# Shaping a minibinder for an Rrf2 family regulator

The starting design is a 67-residue helical minibinder that rests its helices 1 and 3 against the target, a bacterial Rrf2 family transcriptional regulator. Its structures and all effects on binding come from prediction, so treat them as plausible estimates rather than measurements.

Target sequence: MMAKLVKFSESASLGIHAMIVLASRHGQLVPLKEIASALSASEAHLSKVLQRLHKSELLKATRGPLGGYALTREPKEISLLEVYQAIEGPLHPRSCLFSMPVCTGMACELGAFVGDLEERLRDKLANTTLADLVQG

Starting design: GDDDDDEEDELRRFLAFFAFLDFVDLLKRERKRGNRERVREAARAFLQSEDPYIREFFLRFARILFA

Here is the predicted structure of the unmutated complex.
């Protein structure tokens, strides 16, 4: 049984970029086709990812021919950590990163190193907002 | 497949994402200094990376901001 360091799927990549699209056009409804075109992504995969983000209340959807997606909050109020966790779940499960119940000796040192890496990643994500990405 | 998330692909995607976060730190720092050319140089280097996961991640980001 191999432990995973951190999950970062294509869905997570797609979701982060989709939120950046919406942040860059904050104040507008952006149709699915426009987001997919900007990301060179399939509409089917993107739609599934947007549903996850909608369930987490990070974006809102308006139906109809003039509909589309928009952020629910200001870009400066939405962190990359929120976006990541909406797709991959909590970055920090409360159990050991390895699927083993006991960490002793060398395995414990590895677990501590991996835990530190996760915490550093979590801090970077929490301290980065969508505004940081689109105001440059 | 195009949605294959095997362990090796997830690790490589994670490393590309971590590189992106380092770029964001550079972006925030150099923006305060007004060094827009240095930000462009860093982005260009990532777009020319031999690592396809880095290139893909940055290509999407660049298309959003520079389209």
């Amino acid at each position: 049984m191999m432990a995973k360091l951190v999950k970062f799927s294509e869905s997570a990549s797609l979701g982060i970029h989709a939120m950046i699209v919406l942040a860059s056009r904050h104040g507008q409804l952006v149709p699915l086709k426009e987001i997919a075109s900007a990301l060179s992504a399939s509409e089917a995969h993107l739609s599934k990812v947007l549903q996850r983000l909608h369930k987490s209340e990070l974006l809102k959807a308006t139906r109809g021919p003039l509909g589309g997606y928009a952020l629910t909050r200001e870009p400066k109020e939405i962190s990359l950590l929120e976006v990541y966790q909406a797709i991959e779940g909590p970055l920090h499960p409360r159990s050991c990163l390895f699927s083993m119940p006991v960490c002793t000796g060398m395995a414990c040192e590895l677990g501590a190193f991996v835990g530190d890496l996760e915490e550093r990643l979590r801090d970077k994500l929490a301290n980065t907002t969508l505004a940081d990405l689109v105001q440059g | 497949g195009d949605d294959d998330d095997d362990e090796e692909d997830e690790l490589r995607r994670f490393l590309a994402f971590f590189a992106f976060l380092d770029f964001v730190d550079l972006l925030k720092r150099e923006r305060k200094r007004g060094n827009r050319e240095r930000v462009r140089e860093a982005a260009r280097a990532f777009l020319q990376s031999e690592d396809p996961y880095i290139r893909e991640f940055f290509l999407r980001f660049a298309r959003i901001l520079f389209a």

Binder helix 1 runs from the target's N-terminal loop, around V6 and F8, to its C-terminal region, around L121, K124 and L133. Binder helix 3 covers target H17, I20 and L39. Mutations always refer to the binder. Each candidate is compared with the parent, the best design so far, and is discarded unless it replaces it.

## The middle of helix 1 and the tip of helix 3

What does L21F do? Binder L21, in helix 1, rests against target K124 and L125.

Result: It is predicted to impair binding. The ring also reaches target L80, L121 and T128, but the binder's E10 and D22 lose their salt bridges. The added bulk may nudge the helix out of place.

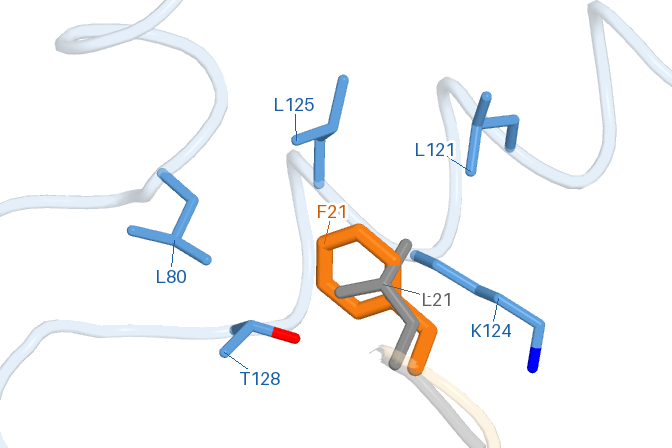
L21F beside target L80, L121, K124, L125 and T128, with the old side chain gray, the new one orange and target residues blue. In every panel, a dashed line is a polar contact in that particular model; the discussion ignores those that don't recur across predictions.

How does R63M+I64L fare? In helix 3, binder R63 hydrogen-bonds to target S40 and the S37 backbone, while I64 nestles against target H17, I20, V21 and L39.

Result: It comes out far behind in the prediction, with no reliable placement on the target. Methionine cannot reproduce arginine's hydrogen bonds and leucine branches differently from isoleucine, so either could be responsible.

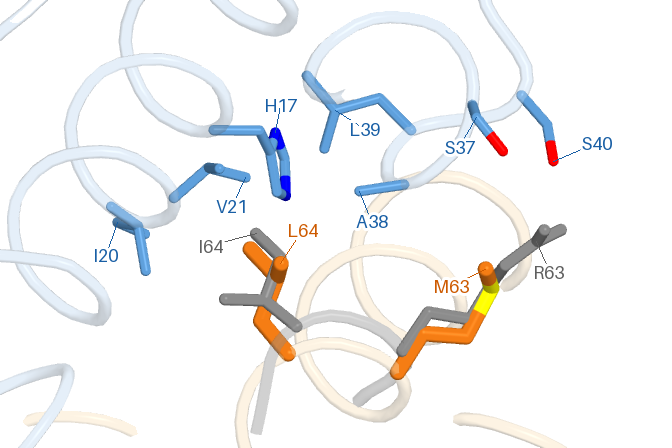
R63M+I64L near target H17, I20, V21, S37, L39 and S40.

What about L21W+R63T? Binder L21 touches target K124 and L125, and R63 bonds to target S37 and S40.

Result: The calculation strongly disfavors it, and the binding position becomes uncertain. Tryptophan may be too large, threonine too short, or both.

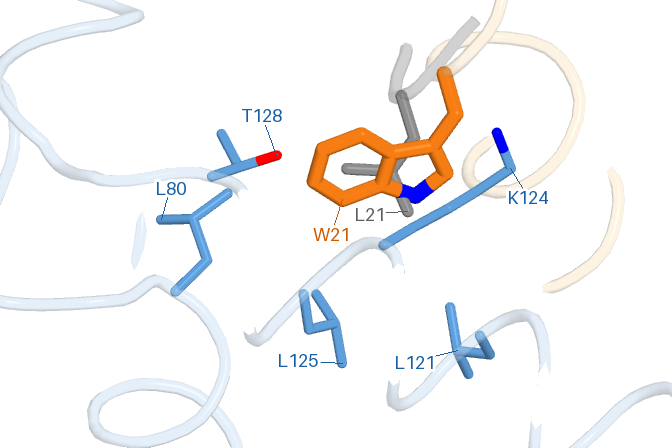
L21W near target L80, L121, K124, L125 and T128.

## Helix 1 and the loop before it

What happens with E10N? Early in helix 1, binder E10 forms a salt bridge with target K4.

Result: It is predicted to improve binding and becomes the parent. The asparagine hydrogen-bonds to the backbone of target V6 and F8 and touches K7, while binder D3 gains bonds to target S11 and R52. An amide both donates and accepts hydrogen bonds, which probably suits the loop's exposed backbone.

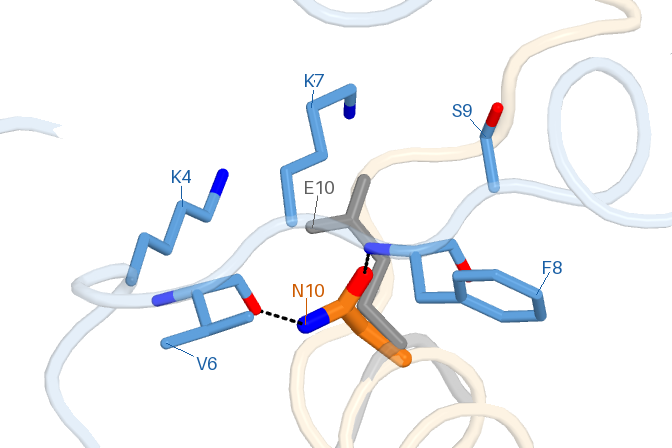
E10N beside target K4, V6, K7 and F8.

How does R13Q+L21M compare? In helix 1, binder R13 lies along target F8 and S9, bonding to the F8 backbone, and L21 meets target K124 and L125.

Result: This candidate falls far behind in the prediction. Methionine adds target L80, L121 and T128, but glutamine only leans on F8, and binder D3 loses its new bonds. The missing backbone hydrogen bond may outweigh the extra packing.

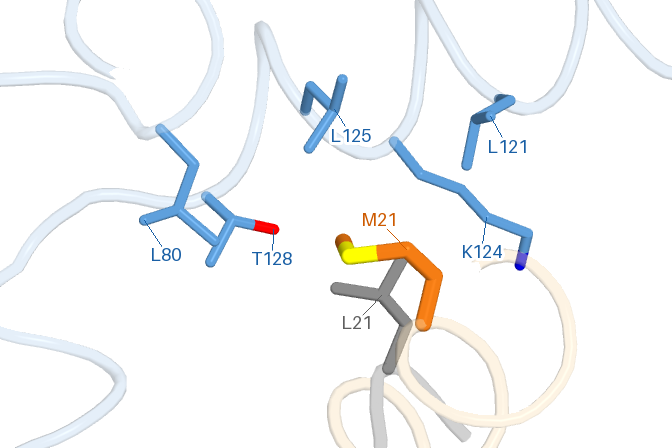
L21M among target L80, L121, K124, L125 and T128.

What is the effect of L27F? Binder L27, late in helix 1, only grazes target D132.

Result: It is predicted to impair binding greatly. The ring reaches target L133, but binder K28 and R31 lose their hydrogen bonds to the backbone of target N127 and Q135. Making room for it probably disturbs these neighbors.

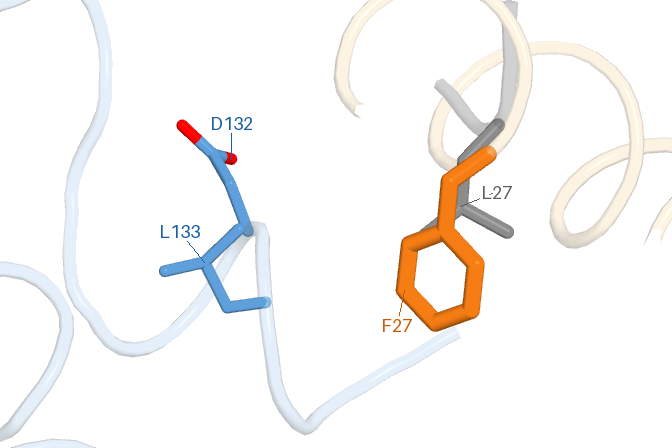
L27F beside target D132 and L133.

Where does D3Y+K28E land? Binder D3, in the opening loop, bonds to target S11 and R52. K28, in helix 1, pairs with target D132 and bonds to the N127 backbone.

Result: The calculation puts it far behind and finds no dependable arrangement of the complex. Both mutations remove a salt bridge, and glutamate may also repel target D132.

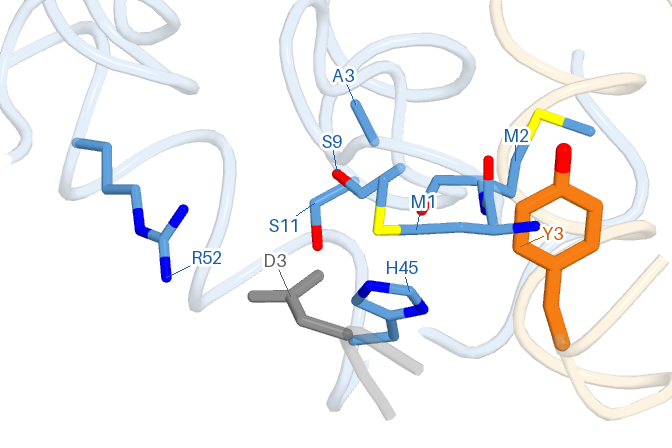
D3Y, laid onto the parent's pose, near target S9, S11, H45 and R52.

What comes of D2E+F14L? Binder D2, in the opening loop, touches target H45 and pairs with K48. F14, in helix 1, sits against target V6 and L121.

Result: The pair comes out ahead in the prediction and is carried forward. Binder E2 finds no lasting partner and D3 loses its bonds, but L14 meets target V6 and F8, and binder F18 gains target L117. Leucine may fit the loop better, though neither mutation is tested alone.

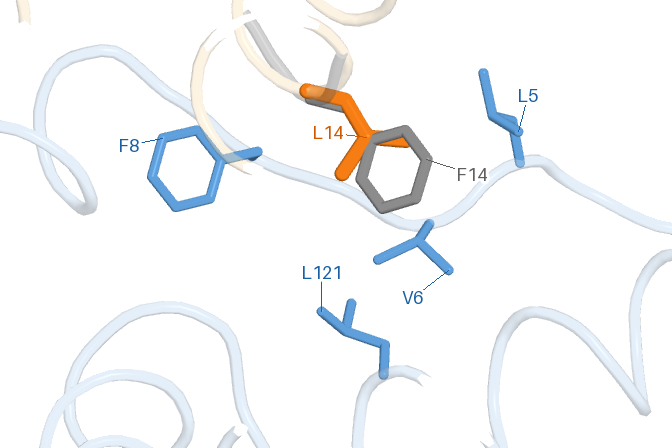
F14L near target L5, V6, F8 and L121.

## The hydrophobic core and its polar rim

What does F20Y+L21P do? In helix 1, binder F20 covers target L133, and L21 contacts target K124 and L125.

Result: It is heavily disfavored by the calculation, which cannot place the binder with confidence. Proline likely distorts the helix, and tyrosine's hydroxyl may also suit the nonpolar patch poorly.

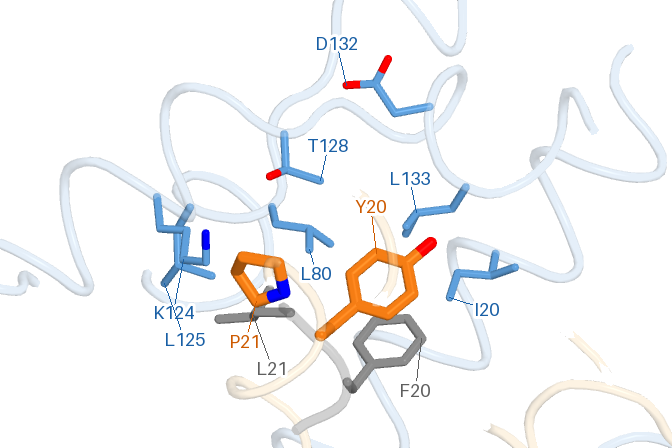
F20Y+L21P, laid onto the parent's pose, near target K124, L125 and L133.

How about L21M+F57Q? Binder L21 sits by target K124 and L125, while F57, in helix 3, lies against target F8, S13 and H17.

Result: A large loss of binding is predicted. Glutamine hydrogen-bonds to target S13 and H17 but leaves F8, and methionine trades target L125 for L80 and T128. The new polar bonds seem poor compensation for the lost packing.

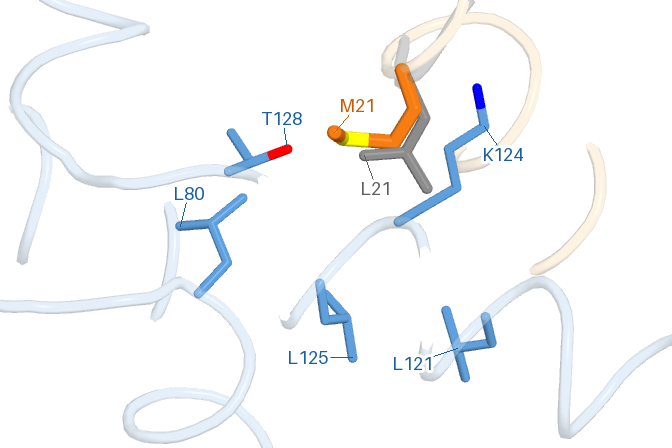
L21M near target L80, K124, L125 and T128.

What follows from L14V+F17Y? Binder L14 touches target V6 and F8. F17, a helical turn further on, contacts target F8, I16, L121 and L125.

Result: The prediction leaves this candidate far behind. Valine keeps only target V6, tyrosine loses L121 and L125, and binder R13 loses its backbone hydrogen bond to the target. Shortening one side chain and making the other more polar may both loosen the core.

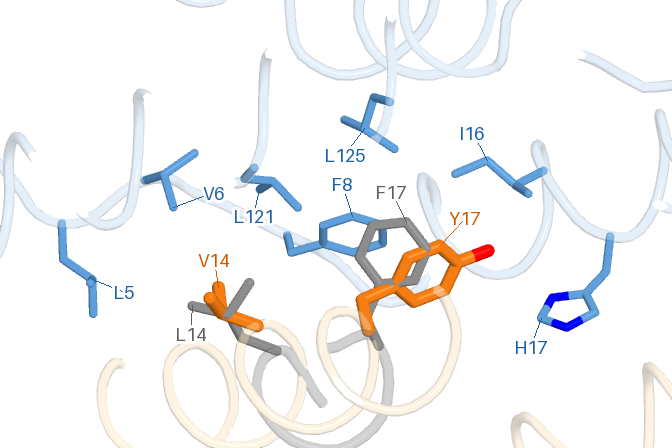
L14V+F17Y near target V6, F8, I16, L121 and L125.

How does L14Y+K28R perform? Binder L14 rests on target V6 and F8, and K28 bonds to target N127 and D132.

Result: It is predicted to impair binding severely. Arginine keeps lysine's bonds and adds target T128, while tyrosine exchanges target F8 for L121 and binder F18 leaves target L117. That points toward the ring's bulk, without clearing the arginine.

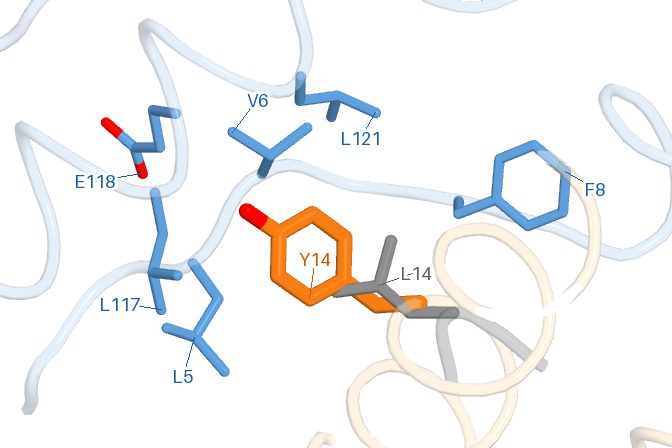
L14Y near target V6, F8, L117 and L121.

What about L14A+R31G? Binder L14 meets target V6 and F8, while R31, late in helix 1, hydrogen-bonds to the backbone of target D132 and Q135.

Result: The calculation disfavors it. Alanine scarcely reaches the loop, and glycine only brushes target G136. Binder D3 bonds to target S11 again, apparently too little to offset the shortened side chains.

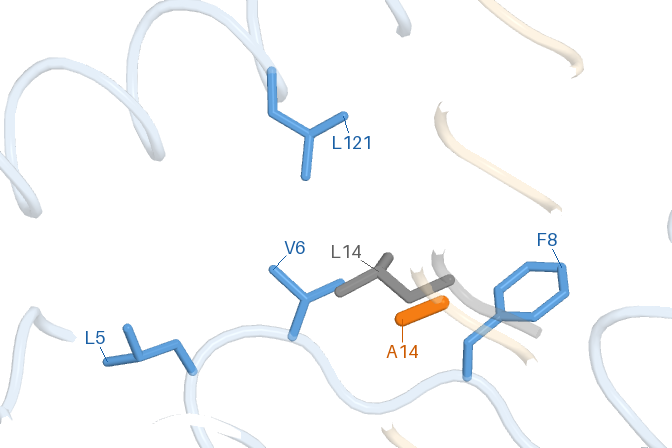
L14A near target L5, V6, F8 and L121.

What happens with F57D+I64P? In helix 3, binder F57 contacts target F8, S13 and H17, and I64 contacts target H17, I20, V21 and L39.

Result: It comes out far behind in the prediction. Aspartate only hydrogen-bonds to target S13, and proline just skims target S24. Helix 3 gives up much of its hydrophobic contact, and proline may bend it as well.

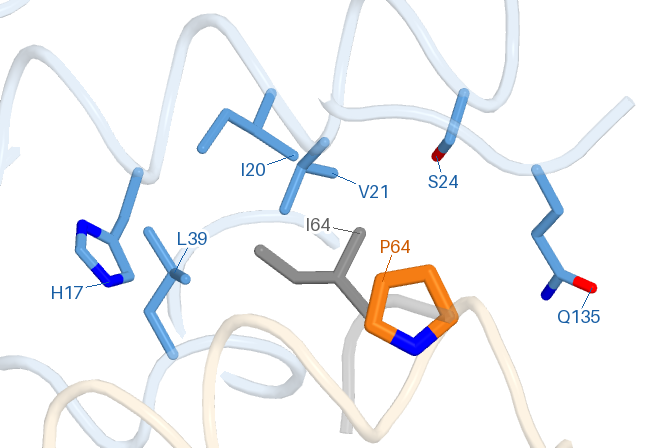
I64P near target H17, I20, V21, S24 and L39.

How does R13Q+D25Y fare? Binder R13 bonds to the backbone of target F8 and touches S9, close to the similarly charged K7. D25, in helix 1, pairs with target K124.

Result: The calculation strongly disfavors the pair. Glutamine touches target F8 and bonds to target E10, while tyrosine has no stable partner. Any relief of repulsion seems outweighed by the lost backbone bond and salt bridge.

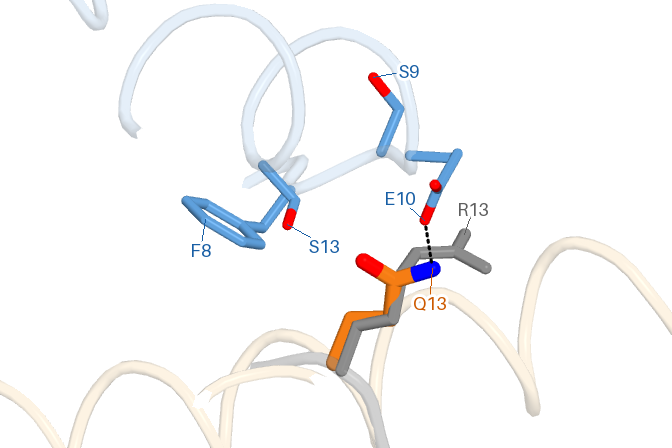
R13Q near target F8, S9, E10 and S13.

What is the effect of R13H+L21V? Binder R13 holds the backbone of target F8, and L21 leans on target K124 and L125.

Result: These mutations are predicted to impair binding sharply. Histidine touches target F8 and E10 without the backbone bond, and valine keeps only target K124. Both may be too short for their sites.

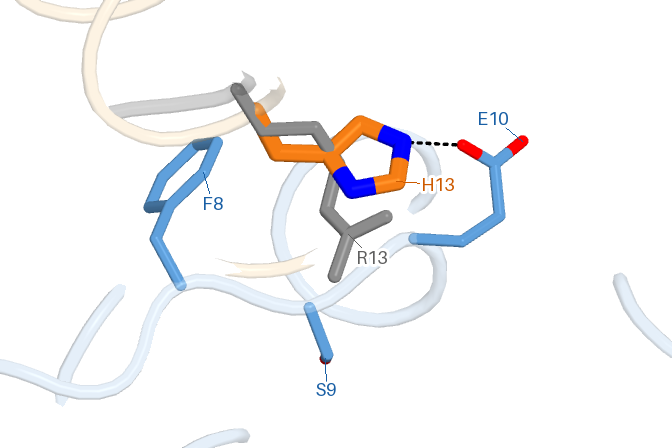
R13H near target F8, S9 and E10.

## Helix 2 and the packing of helices 1 and 3

What does L47A+I54V change? Neither binder L47, in helix 2, nor I54, in helix 3, consistently touches the target.

Result: The prediction is about level, and the parent stays. The smaller side chains also lie away from the target, which probably explains the tolerance.

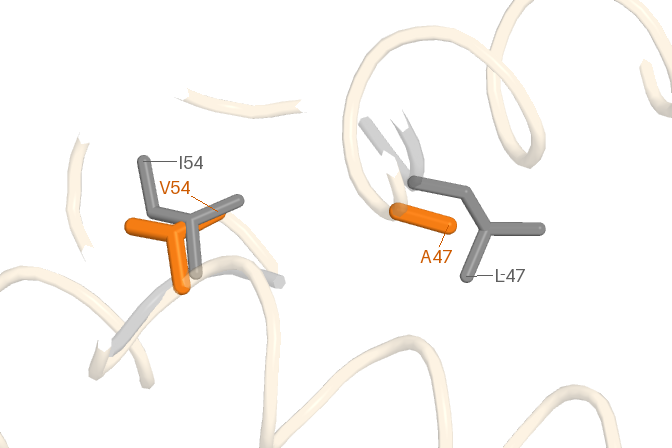
L47A+I54V, with no target residue close enough to be drawn.

Where does F17L+L65I land? Binder F17 contacts target F8, I16, L121 and L125, while L65, at the end of helix 3, touches target V134.

Result: It is favored by the calculation and becomes the parent. Leucine keeps target F8 and L121, isoleucine keeps V134, and binder R13 now packs against target F8, though F18 leaves target L117. The contacts do not clearly explain the gain, and neither mutation can be credited alone.

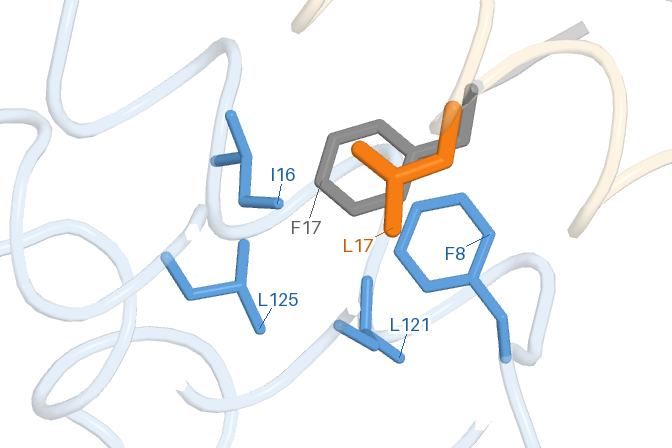
F17L near target F8, I16, L121 and L125.

What comes of F61N? In helix 3, binder F61 lies against target I20 and L133.

Result: It comes out behind in the prediction. Asparagine hydrogen-bonds to target H17 and still touches I20, but leaves L133. Binder R63, I64 and I65 lose target S40, L39 and V134, respectively, though I64 picks up S24 and V134. The ring probably helps seat this helix.

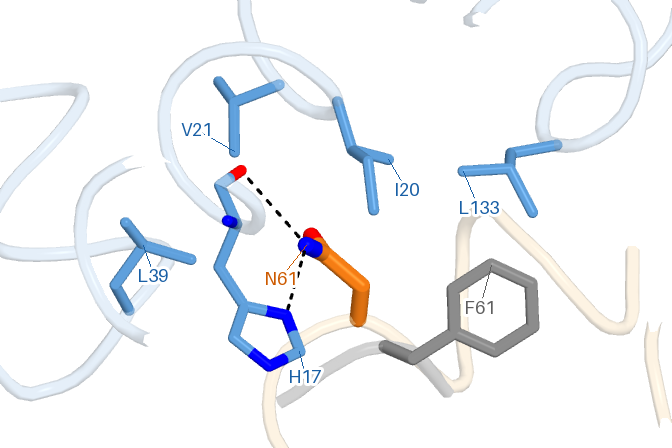
F61N near target H17, I20, V21, L39 and L133.

## What this target wants

The best design carries D2E+E10N+F14L+F17L+L65I. It comes out far ahead of the start in the prediction, with a confidently modelled interface.

Final design: GEDDDDEEDNLRRLLALFAFLDFVDLLKRERKRGNRERVREAARAFLQSEDPYIREFFLRFARIIFA

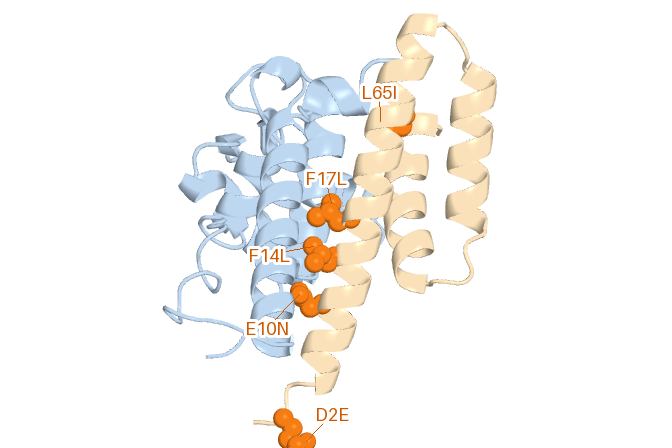
The final complex, with the target pale blue, the binder pale orange and side chains that differ from the start as orange spheres.

The predictions favor a hydrophobic core of well-matched shapes. On binder helix 1, that means leucines at 14, 17 and 21, facing target V6, F8, L121 and L125. On helix 3, it means phenylalanines at 57 and 61 and isoleucines at 64 and 65, covering target H17, I20, L39, L133 and V134.

Around the rim, they favor polar side chains that reach the target's backbone: binder N10 and R13 at the N-terminal loop, and K28 and R31 at the C-terminal end. The favored design also keeps binder D22 and D25 paired with target K124, K28 with target D132, and R63 with target S40.

The calculations argue against extra bulk at binder 21 and 27, polar replacements in the core, prolines in the contacting helices and reversing the charge at 28. The single mutations E10N, L21F, L27F and F61N give the clearest evidence, while lessons from pairs are more tentative. Throughout, weigh a new contact against what it costs the neighboring residues.